# Substitutions in a minibinder against an Anaerolineae response regulator

The starting design is a helical minibinder of 93 residues, and the model cannot place it on the target with any confidence. That target is a response regulator transcription factor from an Anaerolineae bacterium, possibly just one domain of it. All structures and outcomes here are computed predictions, and none is an experimental measurement.

Target: MTNSPVIRVMIVDDHPQVRRGLGVFLELWDDFLFVGEADNGEKAVALVEELQPHVILMDLVMPVMDGVTATRIIRHNYPNVQIVVLTSTIDIEVIQEALDAGAKTYMLKNVTIDTMAKTIRSAASD

Starting design: SPVANQQQKVLTLIKKVANEFSDDKEIVKIYEKHKGSEGLSDSELQIEVEEILDELIDHYYELKKQKTKRSKELAKELVKVRELVVQLHALLI

This is the structural model for those sequences.
Amino acid sequence: MTNSPVIRVMIVDDHPQVRRGLGVFLELWDDFLFVGEADNGEKAVALVEELQPHVILMDLVMPVMDGVTATRIIRHNYPNVQIVVLTSTIDIEVIQEALDAGAKTYMLKNVTIDTMAKTIRSAASD
Amino acid sequence: SPVANQQQKVLTLIKKVANEFSDDKEIVKIYEKHKGSEGLSDSELQIEVEEILDELIDHYYELKKQKTKRSKELAKELVKVRELVVQLHALLI
């Protein structure tokens, strides 16, 4: 487990405070590498090729391009990139749309750091 | 009470961080700016501790740009503070 390859993680969320907090969290784990961030789905799509993430933490409600749309585009064009939905509340319909678009799973933004790490690791392992 | 106990855990950890990083003038300034939470309601104290955490995270990124190992030491404490603050929020709702 400690010898696993480094998981490249990208954060997509339109709230700077959320991105900043997640960036701090990712730096504590030796098996995660924070490769970049975007504040909307359109920028996320544009950055995937450059950043080469294994896992994207994707907010659903964002300006310009929402997370469901970004998930669909990224999964179509980059099928090896896994997407974990981040959400503040459970909206079953929107979460299901993201899963149908190809997201691997979802988690609440307030889960424990251990749960978040397990979720990212699970998503990366396919 | 559970709320009062969790509030004390949060404030104790924030104070510990300020003491551990007492050589960092910005961390001391952040702590002193928000010191004196006497008379705050539970919701006001929650806002106060969230603001302290946010300012400390901002400073973490400044330290990270300077490529000091102090940034990783601060990150370890901030993750703990955040977890306690999230748990406190959950008790209030």

Each design is made from the best design so far and compared with it. Substitutions are always in the binder.

## Y to K at position 61 and A to L at position 75

This pair scores about level with the start, which remains the best design so far. Helix 3 trades an aromatic ring for a positive charge and helix 4 gains a larger hydrophobe, but the placement stays uncertain.

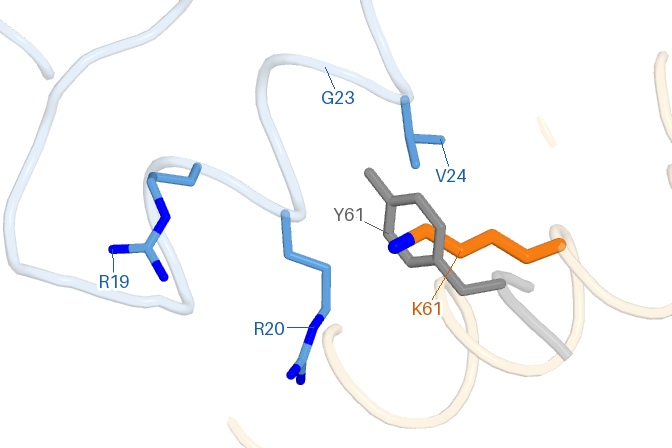
Y to K at position 61 near target R19, R20, G23 and V24, with the old side chain gray, the new one orange and target residues blue. In every panel, a dashed line is a polar contact in that particular model; the text follows the consensus of the predictions, so the two can differ.

## Y to L at position 60, A to E at position 75 and V to L at position 86

These substitutions are expected to hurt. Helix 3 loses a ring, while helix 4 gains an acid and a slightly longer aliphatic side chain. Neither design docks reliably, so no contact explains the loss.

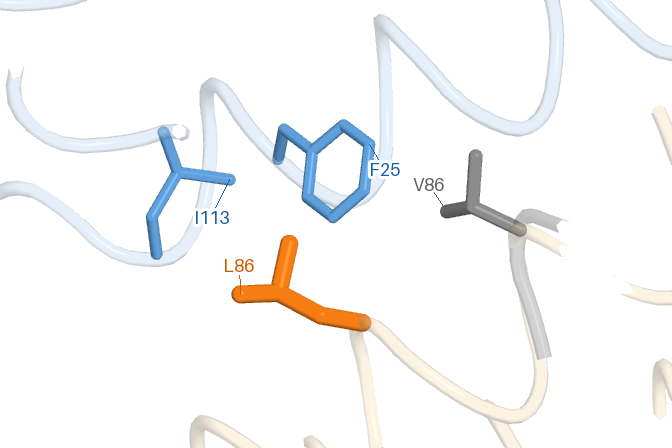
V to L at position 86 beside target F25 and I113, with the old binder overlaid on the new pose.

## Y to F at position 60, Y to H at position 61 and K to F at position 72

The result is a predicted loss. Both helix 3 tyrosines keep a ring but lose their hydroxyl, and a helix 4 charge becomes aromatic. The pose remains too uncertain to interpret.

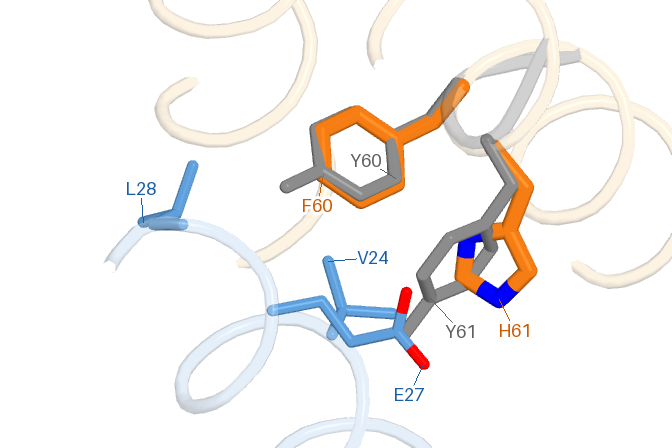
Y to F at position 60 and Y to H at position 61 near target V24, E27 and L28, with the old binder overlaid on the new pose.

## D to A at position 58 and Y to R at position 61

This design is less likely to bind, by the model. It makes helix 3 more positive by removing an acid and adding a base, though without a dependable pose I cannot tie that to the outcome.

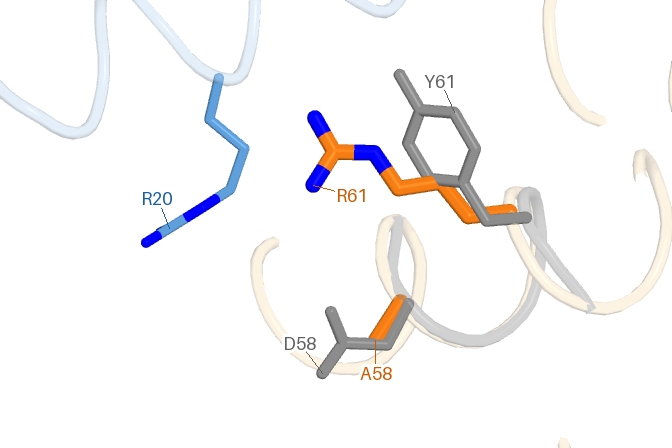
D to A at position 58 and Y to R at position 61 near target R20, with the old binder overlaid on the new pose.

## I to M at position 57 and Y to S at position 61

The pair scores below the start. On helix 3, a branched hydrophobe becomes flexible and a large ring gives way to a small polar group. No trustworthy interface emerges.

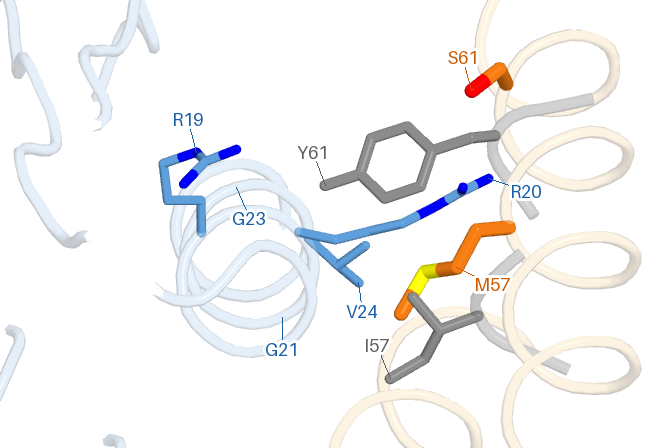
I to M at position 57 and Y to S at position 61 beside target R19, R20, G21, G23 and V24.

## D to M at position 58 and Y to F at position 61

These changes are expected to hurt. They make helix 3 greasier without settling the binder anywhere, so the start remains the reference.

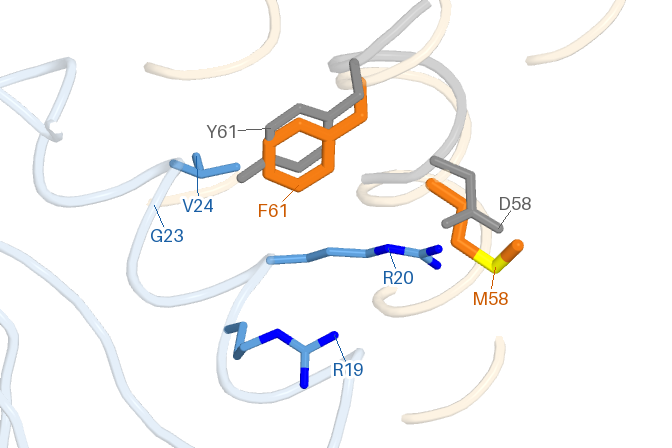
D to M at position 58 and Y to F at position 61 near target R19, R20, G23 and V24.

## A to E at position 75 and V to F at position 86

This is a predicted gain, and both substitutions carry forward into a new best design so far. The binder now has a credible pose, with F86 on helix 4 resting against target F25, L28 and I113. An aromatic ring suits that hydrophobic patch, offering much more surface than valine.

Binder E75 makes no lasting target contact and also appeared in a losing design. I therefore suspect the phenylalanine is responsible, although it is not tested alone.

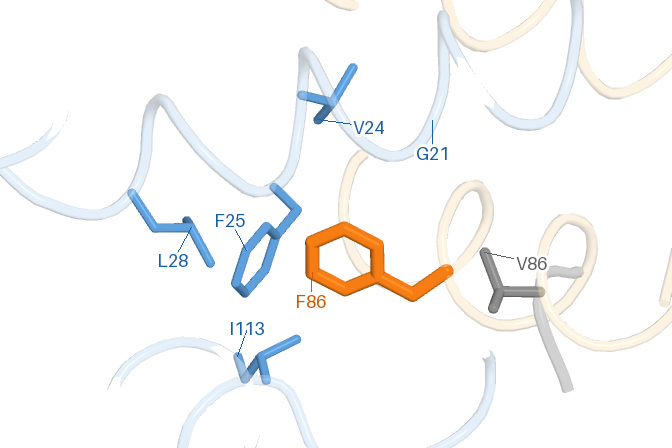
V to F at position 86 among target G21, V24, F25, L28 and I113, with the old binder overlaid on the new pose.

## L to M at position 53 and Y to E at position 61

The prediction is essentially unchanged, and neither substitution is kept. Binder M53 lies against target Q17 as the leucine did. Binder Y61 had covered target V24 and E27 and hydrogen-bonded to the latter, whereas glutamate puts like charges together.

Binder I57 also leaves target V24, but binder F86 picks up target T112 and M116, and binder A90 reaches target K109. The extra helix 4 packing may offset what helix 3 gives up.

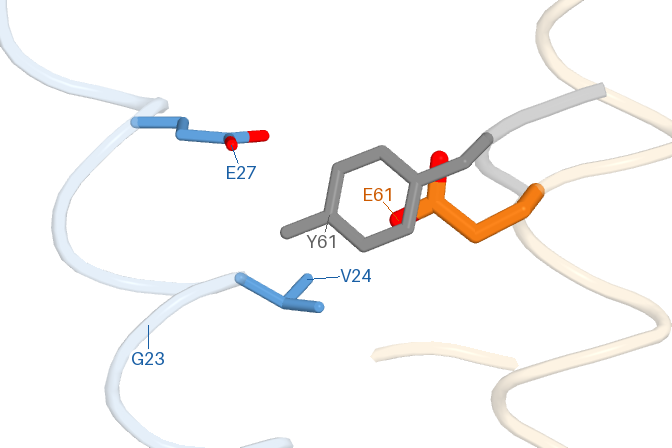
Y to E at position 61 beside target G23, V24 and E27.

## D to N at position 58 and F to L at position 86

This design scores below the best design so far, and its pose becomes uncertain. Binder D58 had formed a salt bridge with target R20, which neutral asparagine cannot do. Leucine at 86 offers less surface to target F25, L28 and I113. Either change could be responsible.

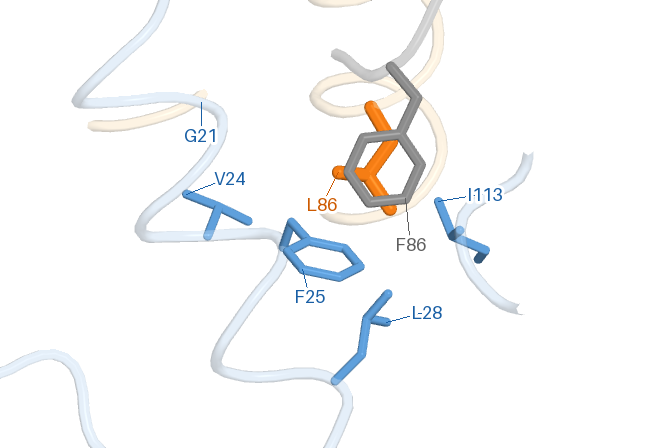
F to L at position 86 near target G21, V24, F25, L28 and I113.

## L to N at position 53 and Y to K at position 60

The model predicts a large loss and can no longer place the binder reliably. Binder L53 had leaned on target Q17, and binder Y60 on target V24. Polar and charged replacements probably supply that packing poorly, but their effects cannot be separated.

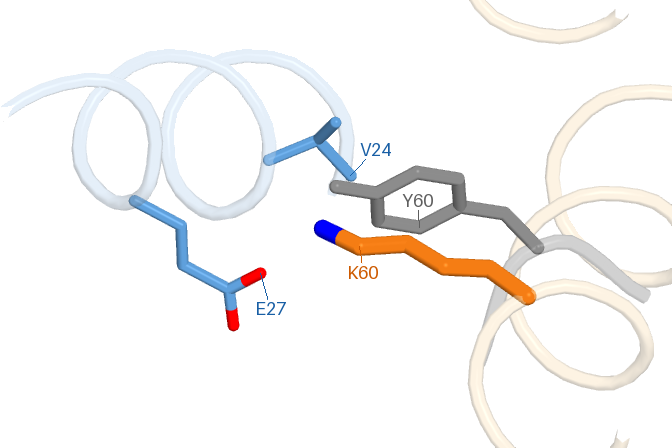
Y to K at position 60 near target V24 and E27, with the variant overlaid on the earlier pose.

## S to K at position 43, E to Q at position 55 and R to I at position 82

This design scores far above the best design so far and replaces it, so all three substitutions carry forward. Positions 43 and 55, on helix 3, have no persistent target contact before or after. On helix 4, R82 had lain across target V24 and L28, while I82 sits against target F25. Taking a charge off this hydrophobic surface is a plausible explanation, though the substitution is not isolated.

The pose also shifts. Binder V79 now meets target L28, and binder E83 packs against target I113 and hydrogen-bonds to its backbone. In exchange, binder F86 leaves target I113, the salt bridge from binder K64 to target E27 breaks, and a backbone hydrogen bond between binder D54 and target R20 disappears.

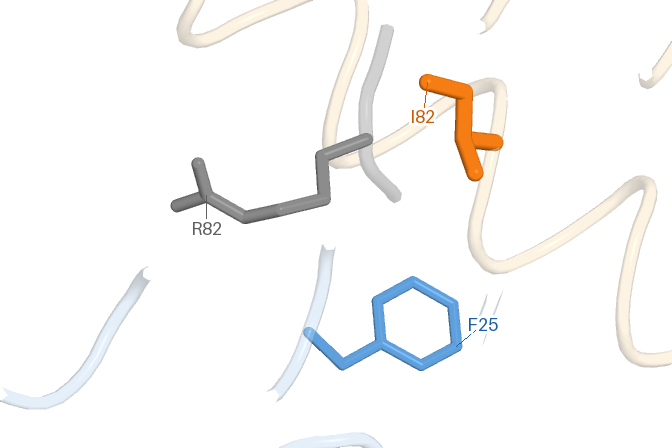
R to I at position 82 beside target F25, with the old binder overlaid on the new pose.

## I to F at position 57 and I to M at position 82

These are expected to hurt considerably. Binder F57 touches target R20 and V24 just as isoleucine did, but M82 contacts target G21 instead of F25. Binder L53 and D54 both lose target Q17, perhaps because the larger ring displaces helix 3. New contacts, including a restored salt bridge from binder K64 to target E27, do not compensate.

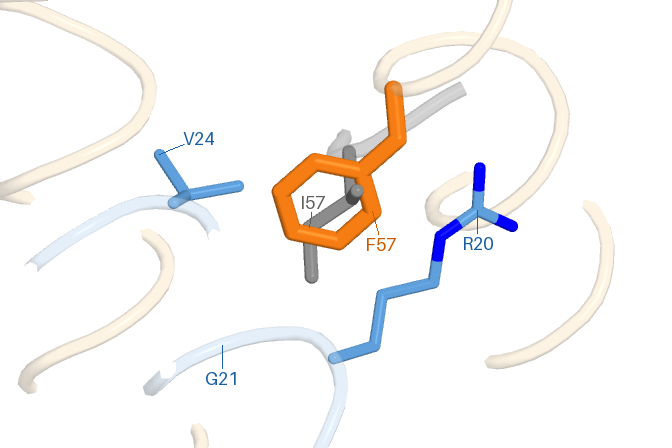
I to F at position 57 against target R20, G21 and V24.

## I to K at position 82, E to A at position 83 and I to R at position 93

The design is much less likely to bind, by the model, and its pose moves. Binder K82 leaves target F25 for V24 and L28, where arginine once lay, consistent with a long basic side chain being a poor fit. Alanine at 83 loses both the packing and the hydrogen bond with target I113. At the binder's tail, R93 trades packing on target H15 for a backbone hydrogen bond. Binder F86 also slips off target V18 and G21, so the disruption is widespread.

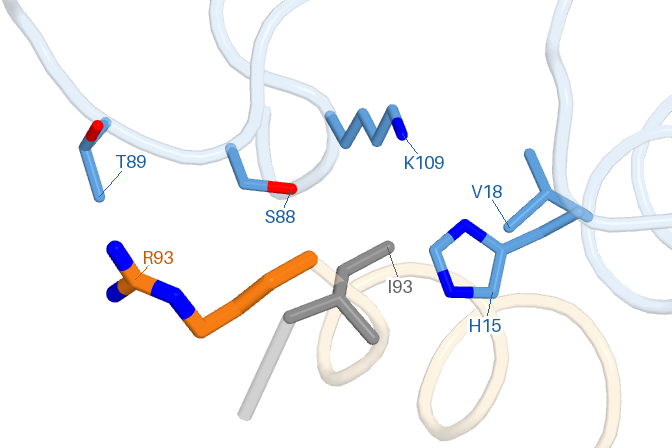
I to R at position 93 near target H15, V18, S88, T89 and K109.

## A to E at position 90 and I to W at position 93

This pair is a predicted loss. Binder A90, on helix 4, had nestled against target K109 and N110. Glutamate keeps only the lysine contact and forms no salt bridge with it, so small size may matter more here than opposite charge. Binder W93 still touches target H15, and the contacts do not reveal its share of the loss.

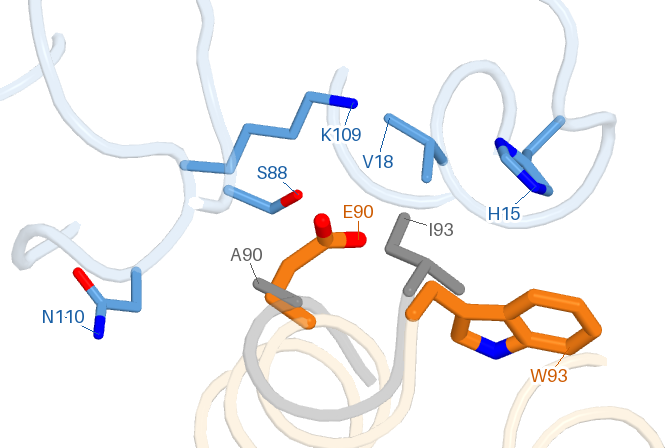
A to E at position 90 and I to W at position 93 near target H15, V18, S88, K109 and N110.

## E to N at position 50, I to V at position 57 and E to V at position 83

These substitutions score below the best design so far. On helix 3, N50 keeps target Q17, and V57 keeps target R20 and V24. Binder V83 packs against target F25 and I113, but its side chain cannot hydrogen-bond to the I113 backbone. That missing bond is the clearest suspect.

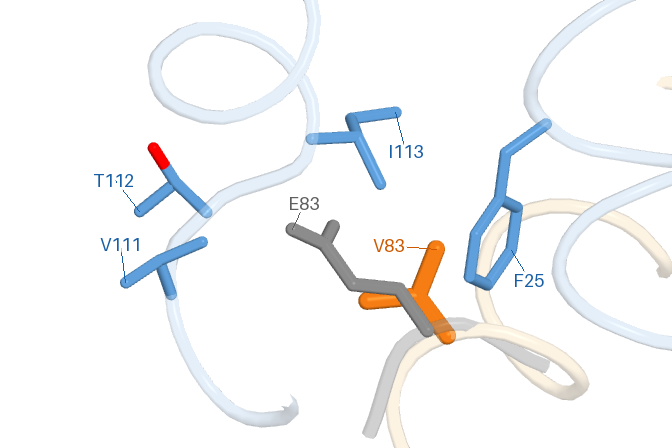
E to V at position 83 beside target F25, V111, T112 and I113.

## I to W at position 57, Y to M at position 61 and E to V at position 83

A large loss is predicted. Binder W57 stays on target R20 and V24, but M61 gives up the tyrosine's contacts with target V24 and E27, and V83 touches only target F25. Binder D58 loses its salt bridge to target R20, and binder I82 comes off target F25. Tryptophan may be too bulky here, though the accompanying changes cloud that reading.

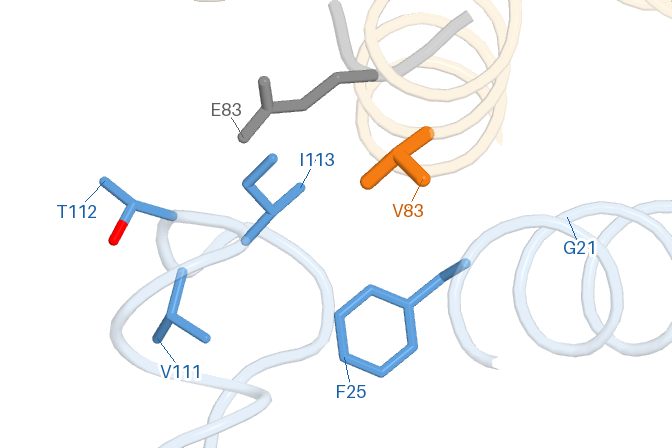
E to V at position 83 near target G21, F25, V111, T112 and I113.

## L to S at position 53, D to V at position 58 and Q to G at position 87

This combination is expected to hurt, and each substitution removes something. Binder S53 only grazes target Q17, and V58 loses the salt bridge to target R20. Binder Q87, on helix 4, had hydrogen-bonded to the backbone of target N110 and V111. Glycine hardly reaches that loop and may also loosen the helix.

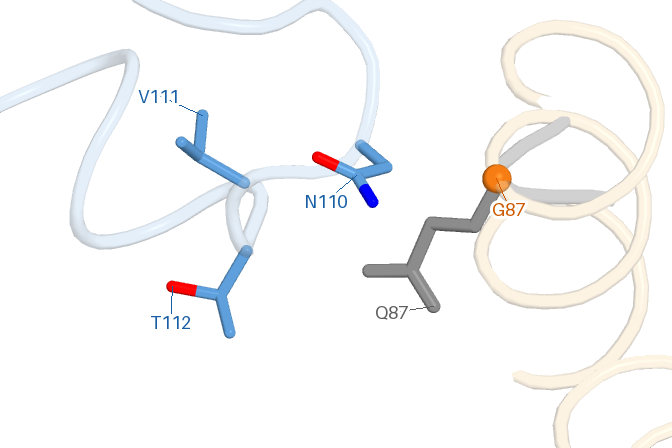
Q to G at position 87 beside target N110, V111 and T112.

## N to K at position 19, V to L at position 81 and H to Y at position 89

The model sees little difference, and the substitutions are not kept. Binder positions 19, on helix 1, and 81, on helix 4, make no consistent target contact either way. Binder Y89 retains the histidine's contact with target H15 and adds target Q17 and V18, but the wider footprint brings no predicted gain.

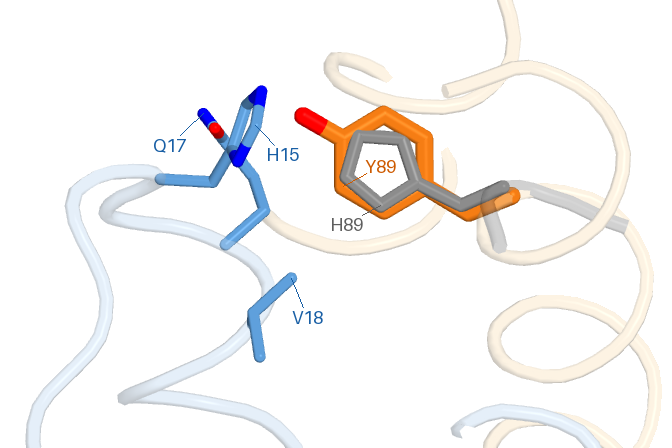
H to Y at position 89 beside target H15, Q17 and V18.

## The final design

The overall best scores far above the start and has a confidently predicted interface. It carries S to K at position 43, E to Q at position 55, A to E at position 75, R to I at position 82 and V to F at position 86.

Final design: SPVANQQQKVLTLIKKVANEFSDDKEIVKIYEKHKGSEGLSDKELQIEVEEILDQLIDHYYELKKQKTKRSKELEKELVKVIELVFQLHALLI

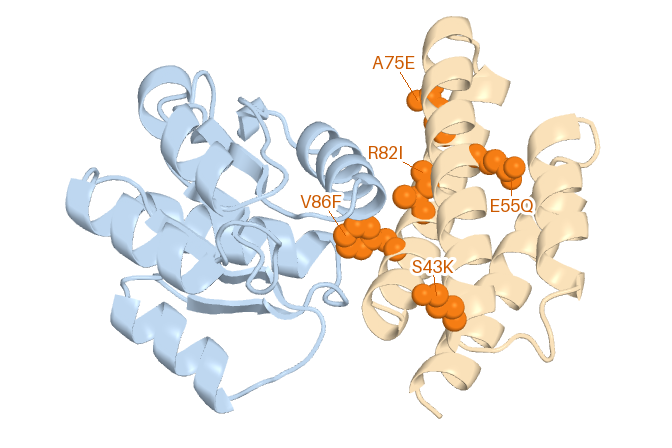
The whole final complex, with the target pale blue, the binder pale orange and side chains that differ from the start as orange spheres.

## What this target wants from a binder

The predictions favor a hydrophobic center on binder helix 4, bordered by polar contacts. Aromatic F86 covers target V18, G21, L22, F25 and K109, while branched I82 meets target F25 and V79 meets target L28. Binder E83 and Q87 supply hydrogen bonds to the target backbone at I113 and at N110 and V111, respectively. Small A90 fits against target K109 and N110, and binder H89 and I93 flank target H15.

On helix 3, the favored pattern is acidic D54 and D58 opposite target R20, E50 and L53 against target Q17, and medium-sized I57 over target R20 and V24. Binder Y60 and Y61 also cover target V24, although 61 appears to tolerate some change.

The predictions argue against leucine at 86, a basic residue at 82, large rings at 57, small polar residues at 53, and removing the acids at 58 or 83 or the amide at 87. Every design changes several residues together, so these preferences are inferences from combinations.